# Reading a nanobody interface with a gp18 domain protein

The target is a cyanophage baseplate Pam3 plug gp18 domain-containing protein from Enterobacteriaceae: MIVIPLNSEPNQSLTITLDSVEHSLTIKEAGGSMVMTIVRDGKTIISNTRLLSGTLIVPYTYLEAGNFIFLTDDEEMPYYTKFDRQVLLYVSAAELEQYR

The starting binder is a nanobody of 121 residues: QVQLVESGGGVVQPGRSLRLSCAASGFTISTNAVGWYRQAPGKQRELVASIVSGSDKTYYADSVKGRFTISRDNSKNTMYLQMNSLKPEDTAVYYCAKLEIYESGGVTFVWGQGTQVTVSS

Here is the predicted structure of the unmutated complex.
């Protein structure tokens, strides 16, 4: 797994190559929580999906590829003012294989 | 049952080296999301280094890049952290951990007991 670098900003976008596939990640503040949009290889996988701690961000139906999780303190929710210590992780497709 | 056992911690002077080991049982290191973490007193646990399952791709926290090297020996089902040029700010309990995913999509970590690293003059 690897760390996806985030700024402590309420809205941000980045493009990153993961598992040899281009991803566009957009993370925005909405109503006291964070939402995320993931575009993989030009196709939107999730759009404005509320971020939670301790769960895979992409629903299990898309587990043919890698997935994303936030590492936070116990029961702490992802929020941009805390991104200097909250960690967004990418877990590769190979690393997820035993769970499929 | 899944277990991780860290070893190799100790007290060393700044600029010295240590090698940590993480012996795994009940799962295969090479096919799992496994990494090294550390927790200094009064601080949150942070990811220090990881190795991507199924490849030789690695991640390092900025504070340890160029000084620490993660590796694995699949024949011994063991992961290593070579820590060179140690600094007082590297003082922490070091853990290895694996990612555990439940049917609900819930994610937790399985932690080892930890090994203390103390860097002081």
């Amino acid at each position: 797994m690897i760390v996806i670098p985030l700024n402590s900003e309420p809205n941000q976008s980045l493009t990153i190559t993961l598992d040899s596939v281009e991803h566009s990640l957009t993370i925005k503040e909405a109503g006291g929580s964070m939402v995320m949009t993931i575009v993989r290889d030009g196709k939107t996988i999730i759009s404005n999906t509320r971020l939670l701690s301790g769960t895979l961000i992409v629903p299990y139906t898309y587990l043919e590829a890698g997935n994303f999780i936030f590492l936070t303190d116990d029961e702490e929710m992802p929020y941009y003012t805390k991104f200097d210590r909250q960690v967004l992780l990418y877990v590769s497709a190979a690393e997820l294989e035993q769970y499929r | 049952q899944v277990q991780l056992v860290e070893s190799g911690g100790g007290v060393v002077q700044p600029g010295r080296s240590l090698r940590l080991s993480c012996a795994a049982s009940g799962f295969t290191i090479s096919t799992n999301a496994v990494g090294w973490y550390r927790q200094a007193p009064g601080k949150q646990r942070e990811l220090v280094a990881s190795i991507v399952s199924g490849s030789d791709k690695t991640y390092y926290a900025d504070s340890v890049k160029g000084r620490f090297t993660i590796s694995r020996d699949n024949s011994k089902n063991t992961m290593y952290l070579q820590m060179n040029s140690l600094k007082p700010e590297d003082t922490a309990v070091y853990y290895c951990a694996k990612l555990e995913i439940y049917e609900s999509g819930g994610v937790t970590f399985v932690w080892g007991q930890g090994t203390q690293v103390t860097v002081s003059s």

The site includes the target's first residues, Met1 to Val3, a helix carrying Glu95, Gln98 and Tyr99, a loop from Gly54 to Leu56, and the strand residues Ile69 and Leu71. The binder's CDR1 and CDR2 loops face the first residues and the helix. CDR3 pairs its backbone with the target loop and reaches the strand and Tyr99.

Numbering runs sequentially along each chain and follows no antibody scheme. Every structure and change in binding here is a computed prediction, not a measurement. Each round makes one mutation in the working design, the best design so far.

## The helix and the target loop

Does methionine in place of the binder's Ile101 make a better or a worse binder? A far worse one, by prediction. In CDR3, isoleucine rests against target Leu56 and Tyr99, whereas the methionine variant has no reliable placement on the target. A longer, more flexible chain may fill this space poorly despite being hydrophobic.

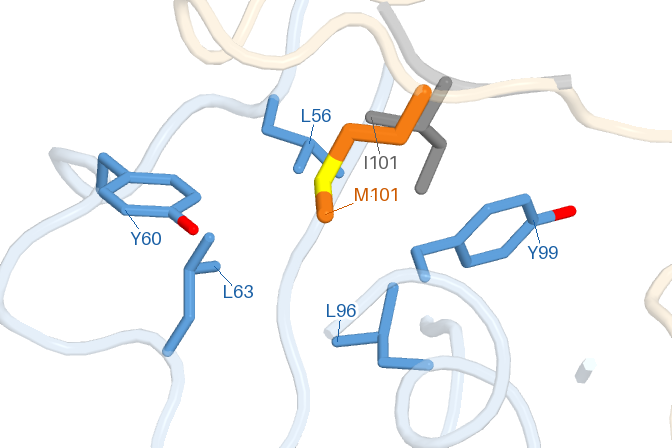
Methionine (orange) in place of Ile101 (gray), with target residues in blue, including Leu56, Leu96 and Tyr99. In every panel, a dashed line is a polar contact in that particular model; the text follows the consensus of the predictions, so the two can differ.

Does arginine in place of the binder's Ser53 strengthen binding? No, predicted binding gets much weaker. This CDR2 serine lies against target Glu95 and hydrogen bonds to it through its backbone. Arginine could in principle pair with glutamate, but no dependable complex emerges, perhaps because so long a side chain lacks room.

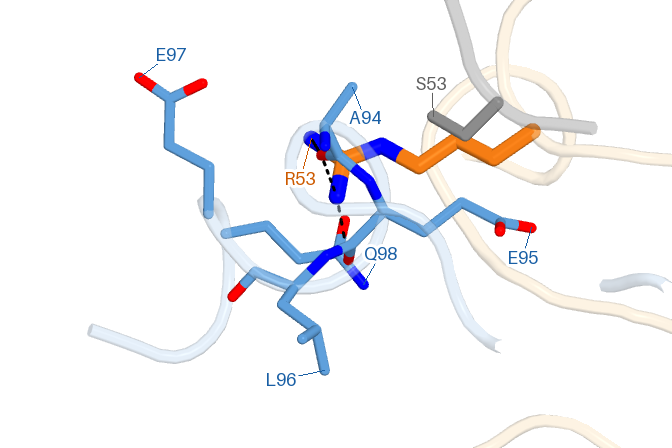
Arginine in place of Ser53, with target residues Ala94 to Gln98.

Is binding better with arginine in place of the binder's Gly106, or not? It is predicted to be better, and Arg106 joins the working design. Either residue at this CDR3 position only grazes target Gly54 and Thr55. Elsewhere, binder Ser50 gains packing against target Met1, and binder Leu99 loses contact with target Ile69. These contacts do not clearly explain the gain.

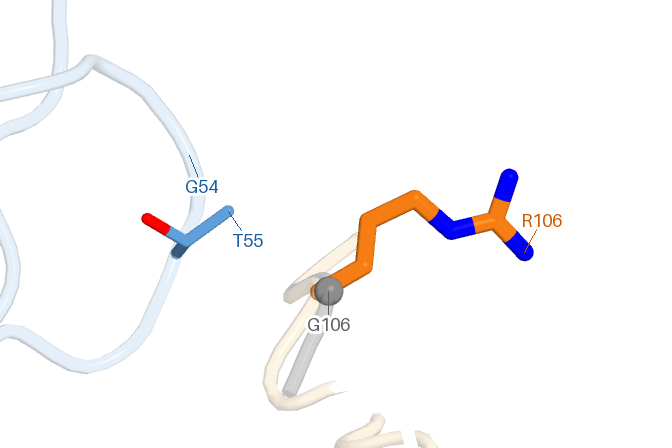
Arginine in place of Gly106, with target Gly54 and Thr55.

Does serine in place of the binder's Ala33 help or hurt? It hurts predicted binding badly. The CDR1 alanine nestles against target Met1 and Glu95, and with serine the binding arrangement becomes uncertain. The added hydroxyl may be costly to bury in a spot that suits a methyl group.

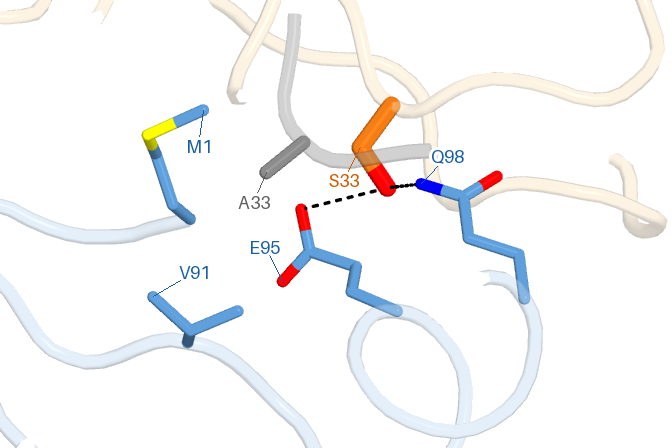
Serine in place of Ala33, with target Met1, Val91, Glu95 and Gln98.

With phenylalanine in place of the binder's Ile101, is predicted binding increased, decreased or unchanged? Greatly decreased. Isoleucine's fit against target Leu56 and Tyr99 gives way to a complex that cannot be modelled with confidence. A broad, rigid ring is probably a poor shape for this space.

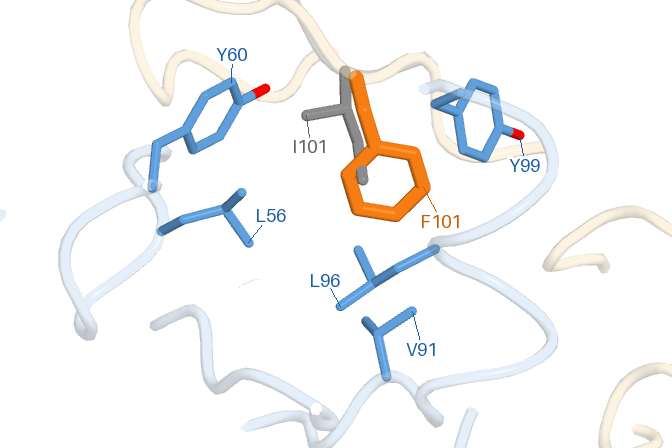
Phenylalanine in place of Ile101, with target residues including Leu56 and Tyr99.

## Around the target's Met1

Does aspartate in place of the binder's Val52 give a better or a worse binder? A far better one in the prediction, so Asp52 is carried forward alongside Arg106. Valine at this CDR2 position touches target Met1 and Ile2. Aspartate keeps that packing and adds hydrogen bonds to the Met1 backbone and to target Ser92. These bonds plausibly outweigh the cost of bringing a negative charge close to target Glu95.

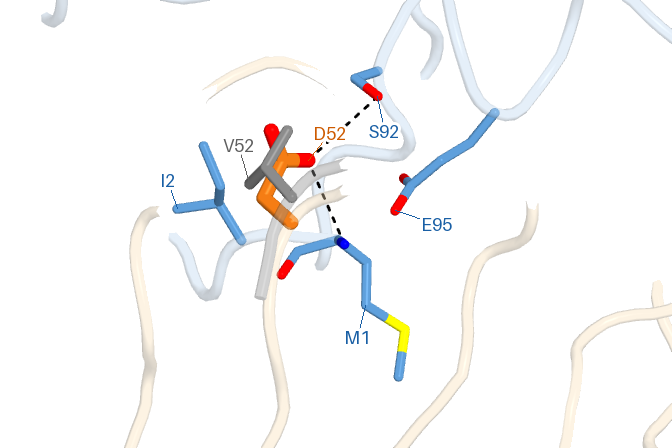
Aspartate in place of Val52, with target Met1, Ile2, Ser92 and Glu95.

Does phenylalanine in place of the binder's Ser50 strengthen binding? No, modelled binding weakens. The CDR2 serine touches target Met1 and hydrogen bonds to its backbone. Phenylalanine gives up the bond, contacts Met1 and target Leu89, and the binder shifts position.

New hydrophobic contacts form, including binder Ile101 with target Ile69 and Val91. However, binder Asn32 loses its hydrogen bond to target Gln98, and binder Gln44 and Asp52 lose packing against target Asp73 and Ile2, respectively. Making room for the ring seems to cost more than it returns.

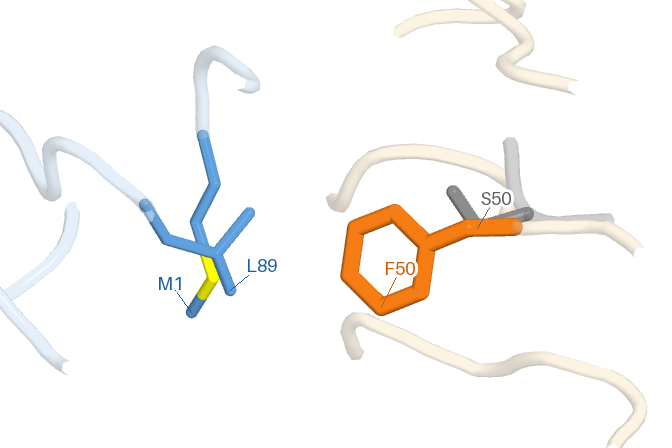
Phenylalanine in place of Ser50, with target Met1 and Leu89 and the old binder laid onto the new pose.

Is binding better with aspartate in place of the binder's Ala33, or not? It is predicted to be far worse. Alanine fits against target Met1 and Glu95, but the aspartate variant finds no convincing position. A larger, negatively charged group probably suits neither the hydrophobic methionine nor the acidic glutamate.

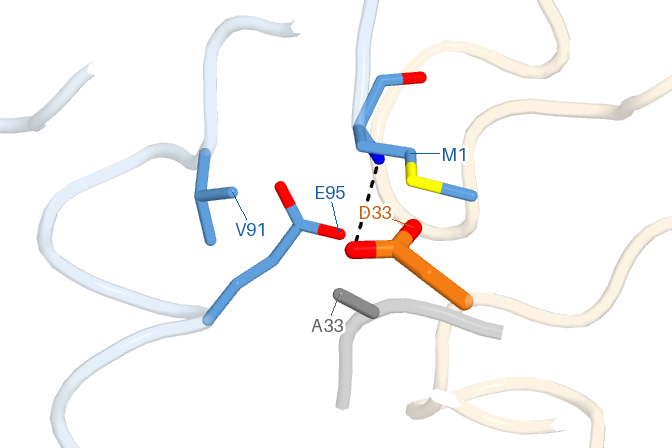
Aspartate in place of Ala33, with target Met1, Val91 and Glu95.

Does threonine in place of the binder's Val34 help or hurt? It helps predicted binding, and Thr34 joins Asp52 and Arg106 in the working design. The mutation swaps a methyl for a hydroxyl in CDR1, where both residues only brush target Met1. Binder Ser50 also loses its hydrogen bond to the Met1 backbone, so the contacts leave the improvement unexplained.

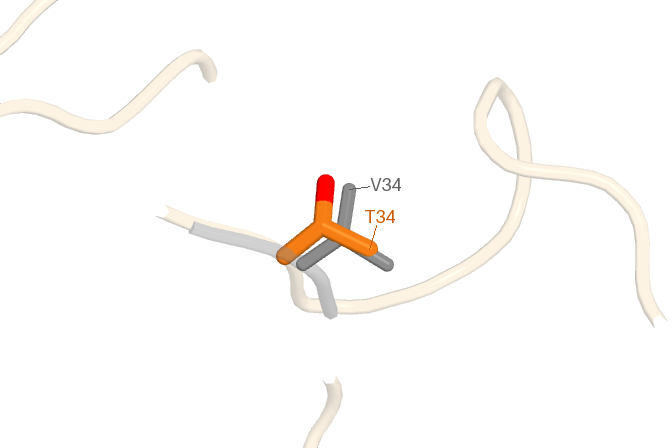
Threonine in place of Val34, with no target residue close enough to be drawn.

With serine in place of the binder's Asp52, does computed binding increase, decrease or stay unchanged? It decreases sharply. In the working design, aspartate lies against target Met1 and Ile2 and bonds to the Met1 backbone. Serine removes the like charge near target Glu95, yet yields no trustworthy complex. It may be too small to supply the packing that both valine and aspartate provide.

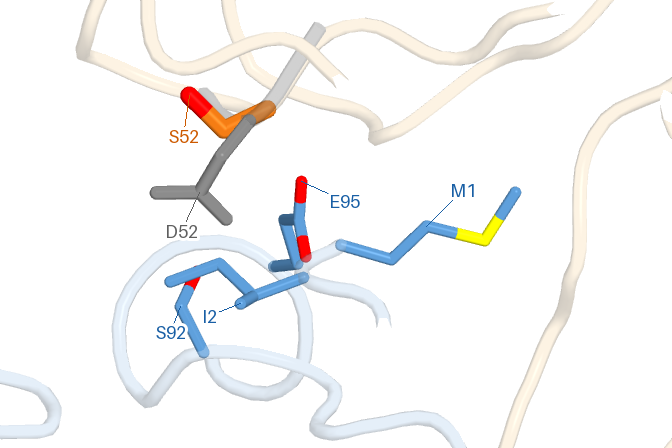
Serine in place of Asp52, laid onto the earlier design's pose, with target Met1, Ile2, Ser92 and Glu95.

Does phenylalanine in place of the binder's Leu99 make a better or a worse binder? A much worse one is predicted. This CDR3 leucine now touches target Met1, while its backbone hydrogen bonds to target Tyr99. With phenylalanine, the binder's placement is unresolved. The bulkier ring may crowd the surface and keep the backbone from seating.

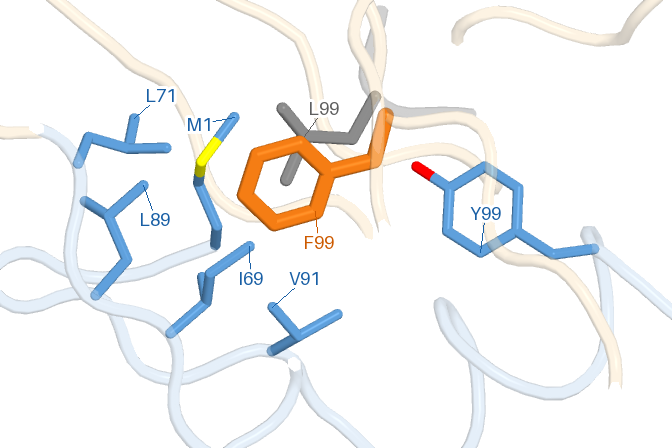
Phenylalanine in place of Leu99, with target residues including Met1, Ile69 and Tyr99.

Does isoleucine in place of the binder's Asp52 strengthen binding? No, it is expected to be much weaker. Isoleucine contacts target Ile2 and Glu95 but loses aspartate's packing and hydrogen bond with Met1. Binder Ala33 and Ser50 also lose contact with Met1, and binder Ser53 loses its side-chain bond to Glu95. New packing elsewhere, such as binder Tyr37 against Met1, apparently cannot replace this network.

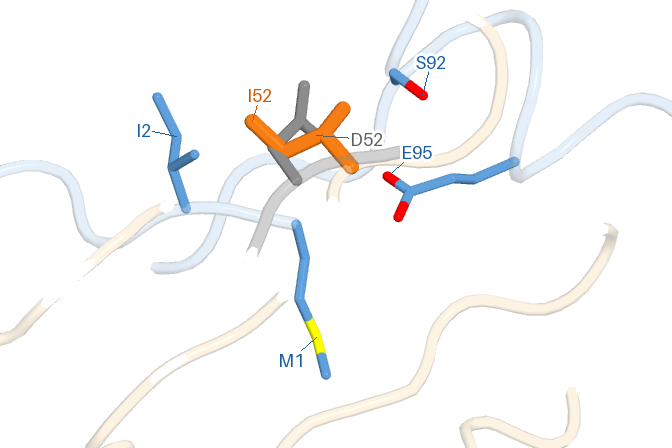
Isoleucine in place of Asp52, with target Met1, Ile2, Ser92 and Glu95.

## Beside the target's Tyr99 and Glu95

Is binding better with valine in place of the binder's Ile101, or not? Predicted binding is far worse. Valine keeps the branching of isoleucine and is just one carbon smaller, yet no reliable complex forms in the model. That carbon may be needed to span the gap between target Leu56 and Tyr99.

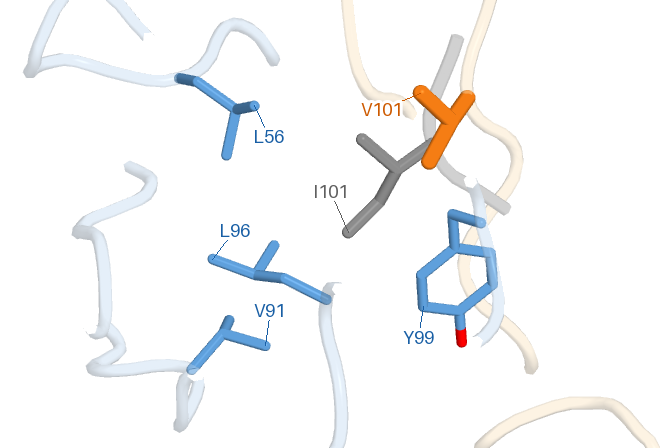
Valine in place of Ile101, with target Leu56, Val91, Leu96 and Tyr99.

Does histidine in place of the binder's Ser53 help or hurt? It hurts modelled binding. By now, serine hydrogen bonds to target Glu95 through both its side chain and its backbone. Histidine retains the packing and the backbone bond but loses the side-chain bond. Nearby, binder Ser50 and Ile51 gain bonds to the backbone of target Met1 as Asp52 loses its own. The small hydroxyl appears to suit Glu95 better than the ring does.

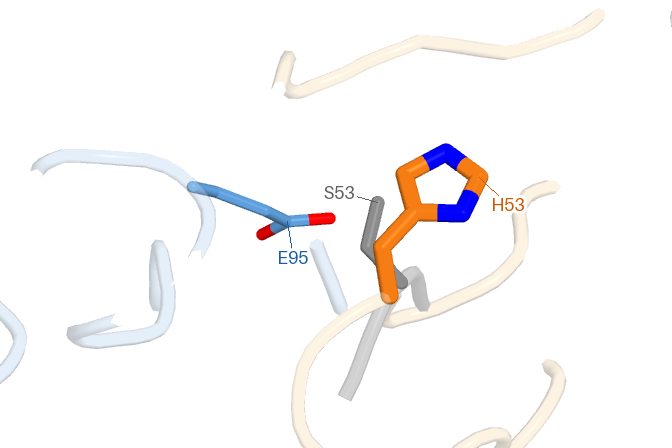
Histidine in place of Ser53, with target Glu95.

With alanine in place of the binder's Ser53, is predicted binding increased, decreased or unchanged? Decreased. Alanine also keeps the packing and backbone bond with target Glu95 while giving up the side-chain bond. Contacts around target Met1 rearrange, and binder Asp52 no longer packs there. Since alanine adds no bulk, the result suggests that the hydroxyl itself matters.

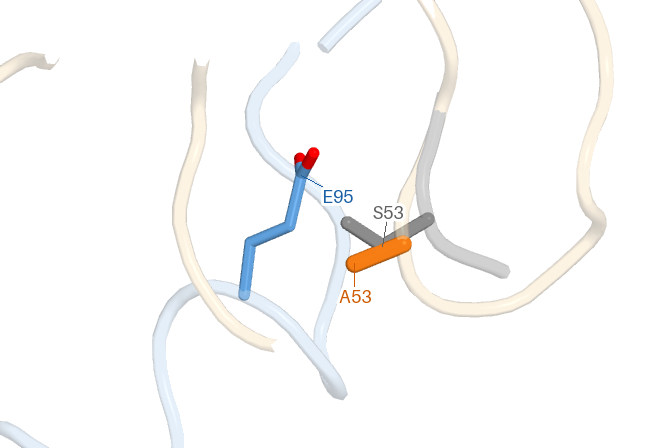
Alanine in place of Ser53, with target Glu95.

## The target loop, Gln98 and Val3

Does restoring glycine in place of the binder's Arg106 make a better or a worse binder? Neither; predicted binding stays comparable, and the working design keeps arginine. Both residues merely skim target Gly54 and Thr55. Binder Ala33 and Val107 gain contact with target Glu95 and Thr55, respectively, while binder Leu99 parts from target Met1. Arginine's earlier advantage is not evident with Asp52 and Thr34 present.

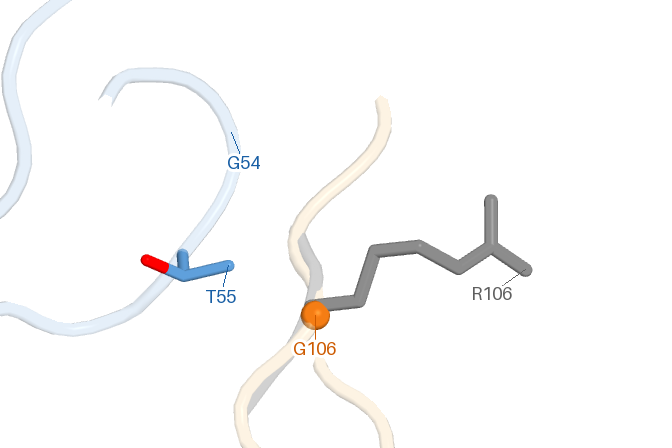
Glycine in place of Arg106, with target Gly54 and Thr55.

Does tyrosine in place of the binder's Thr31 strengthen binding? No, computed binding gets far weaker. The backbone of this CDR1 threonine hydrogen bonds to target Gln98, whereas tyrosine only rests against that residue. The ring may displace the backbone, and gains elsewhere, including a bond from binder Ser50 to target Met1, do not compensate.

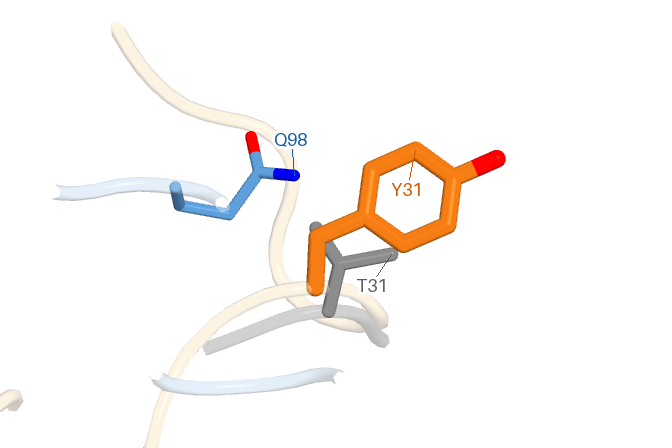
Tyrosine in place of Thr31, with target Gln98.

Is binding better with leucine in place of the binder's Tyr59, or not? The prediction is much worse. The CDR2 tyrosine lies against target Val3, and the leucine variant cannot be placed with any certainty. Leucine may lack the reach and flat surface that this contact calls for.

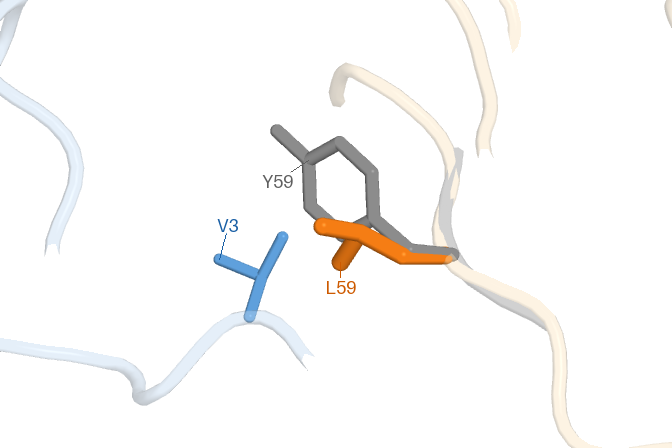
Leucine in place of Tyr59, laid onto the earlier design's pose, with target Val3.

Does tyrosine in place of the binder's Ile101 help or hurt? It hurts predicted binding severely. Where isoleucine sits against target Leu56 and Tyr99, tyrosine leaves the whole binding arrangement in doubt. Together with methionine, phenylalanine and valine, it points to a space that selects for both size and shape.

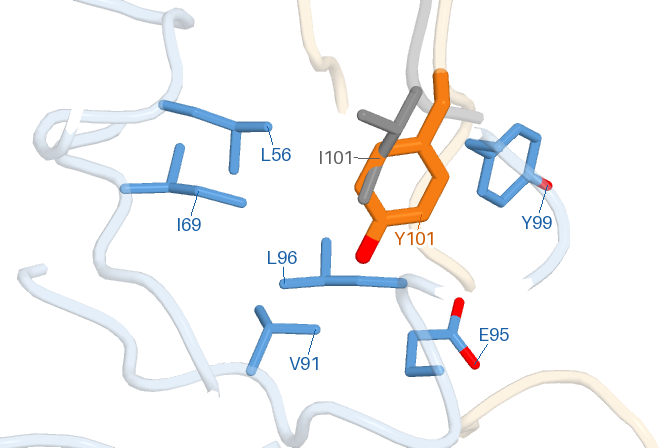
Tyrosine in place of Ile101, with target residues including Leu56, Ile69 and Tyr99.

## The whole interface

The best design overall has threonine in place of Val34, aspartate in place of Val52 and arginine in place of Gly106. It is predicted to bind far better than the starting nanobody, and its interface is modelled with confidence.

Its sequence is: QVQLVESGGGVVQPGRSLRLSCAASGFTISTNATGWYRQAPGKQRELVASIDSGSDKTYYADSVKGRFTISRDNSKNTMYLQMNSLKPEDTAVYYCAKLEIYESGRVTFVWGQGTQVTVSS

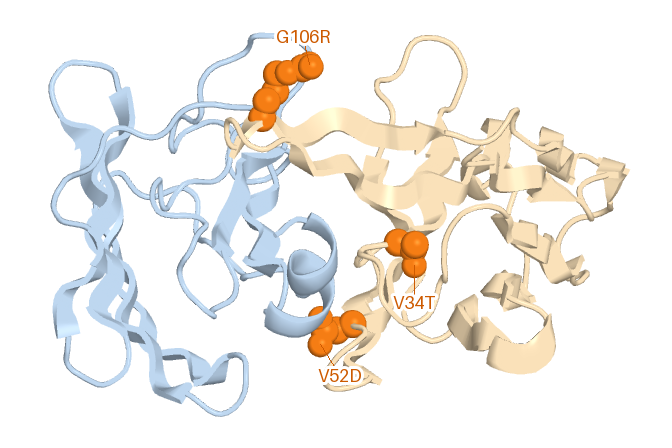
The final complex, with the target pale blue, the binder pale orange and the side chains that differ from the start as orange spheres.

Around target Met1 and Glu95, the predictions favor compact binder side chains: aspartate at 52 to pack and bond to the Met1 backbone, serine at 53 to offer Glu95 a hydroxyl, and a small, nonpolar alanine at 33. Serine is preferred to phenylalanine at 50. Threonine is favored at 34 for reasons the contacts do not reveal, while arginine and glycine ultimately serve about equally at 106.

For hydrophobic packing, the predictions favor the binder's branched Ile101 against target Leu56 and Tyr99, its aliphatic Leu99 against Met1, and its aromatic Tyr59 against Val3. They also favor keeping binder Thr31, whose backbone bonds to target Gln98. The backbone pairing of binder Gly105 and Val107 with the target loop persists in the final design, though neither position is tested.

The changes to avoid, by these predictions, are rings at binder positions 31, 50, 53, 99 and 101, polar groups at 33, loss of the carboxylate at 52 or the hydroxyl at 53, and even conservative replacements of Ile101.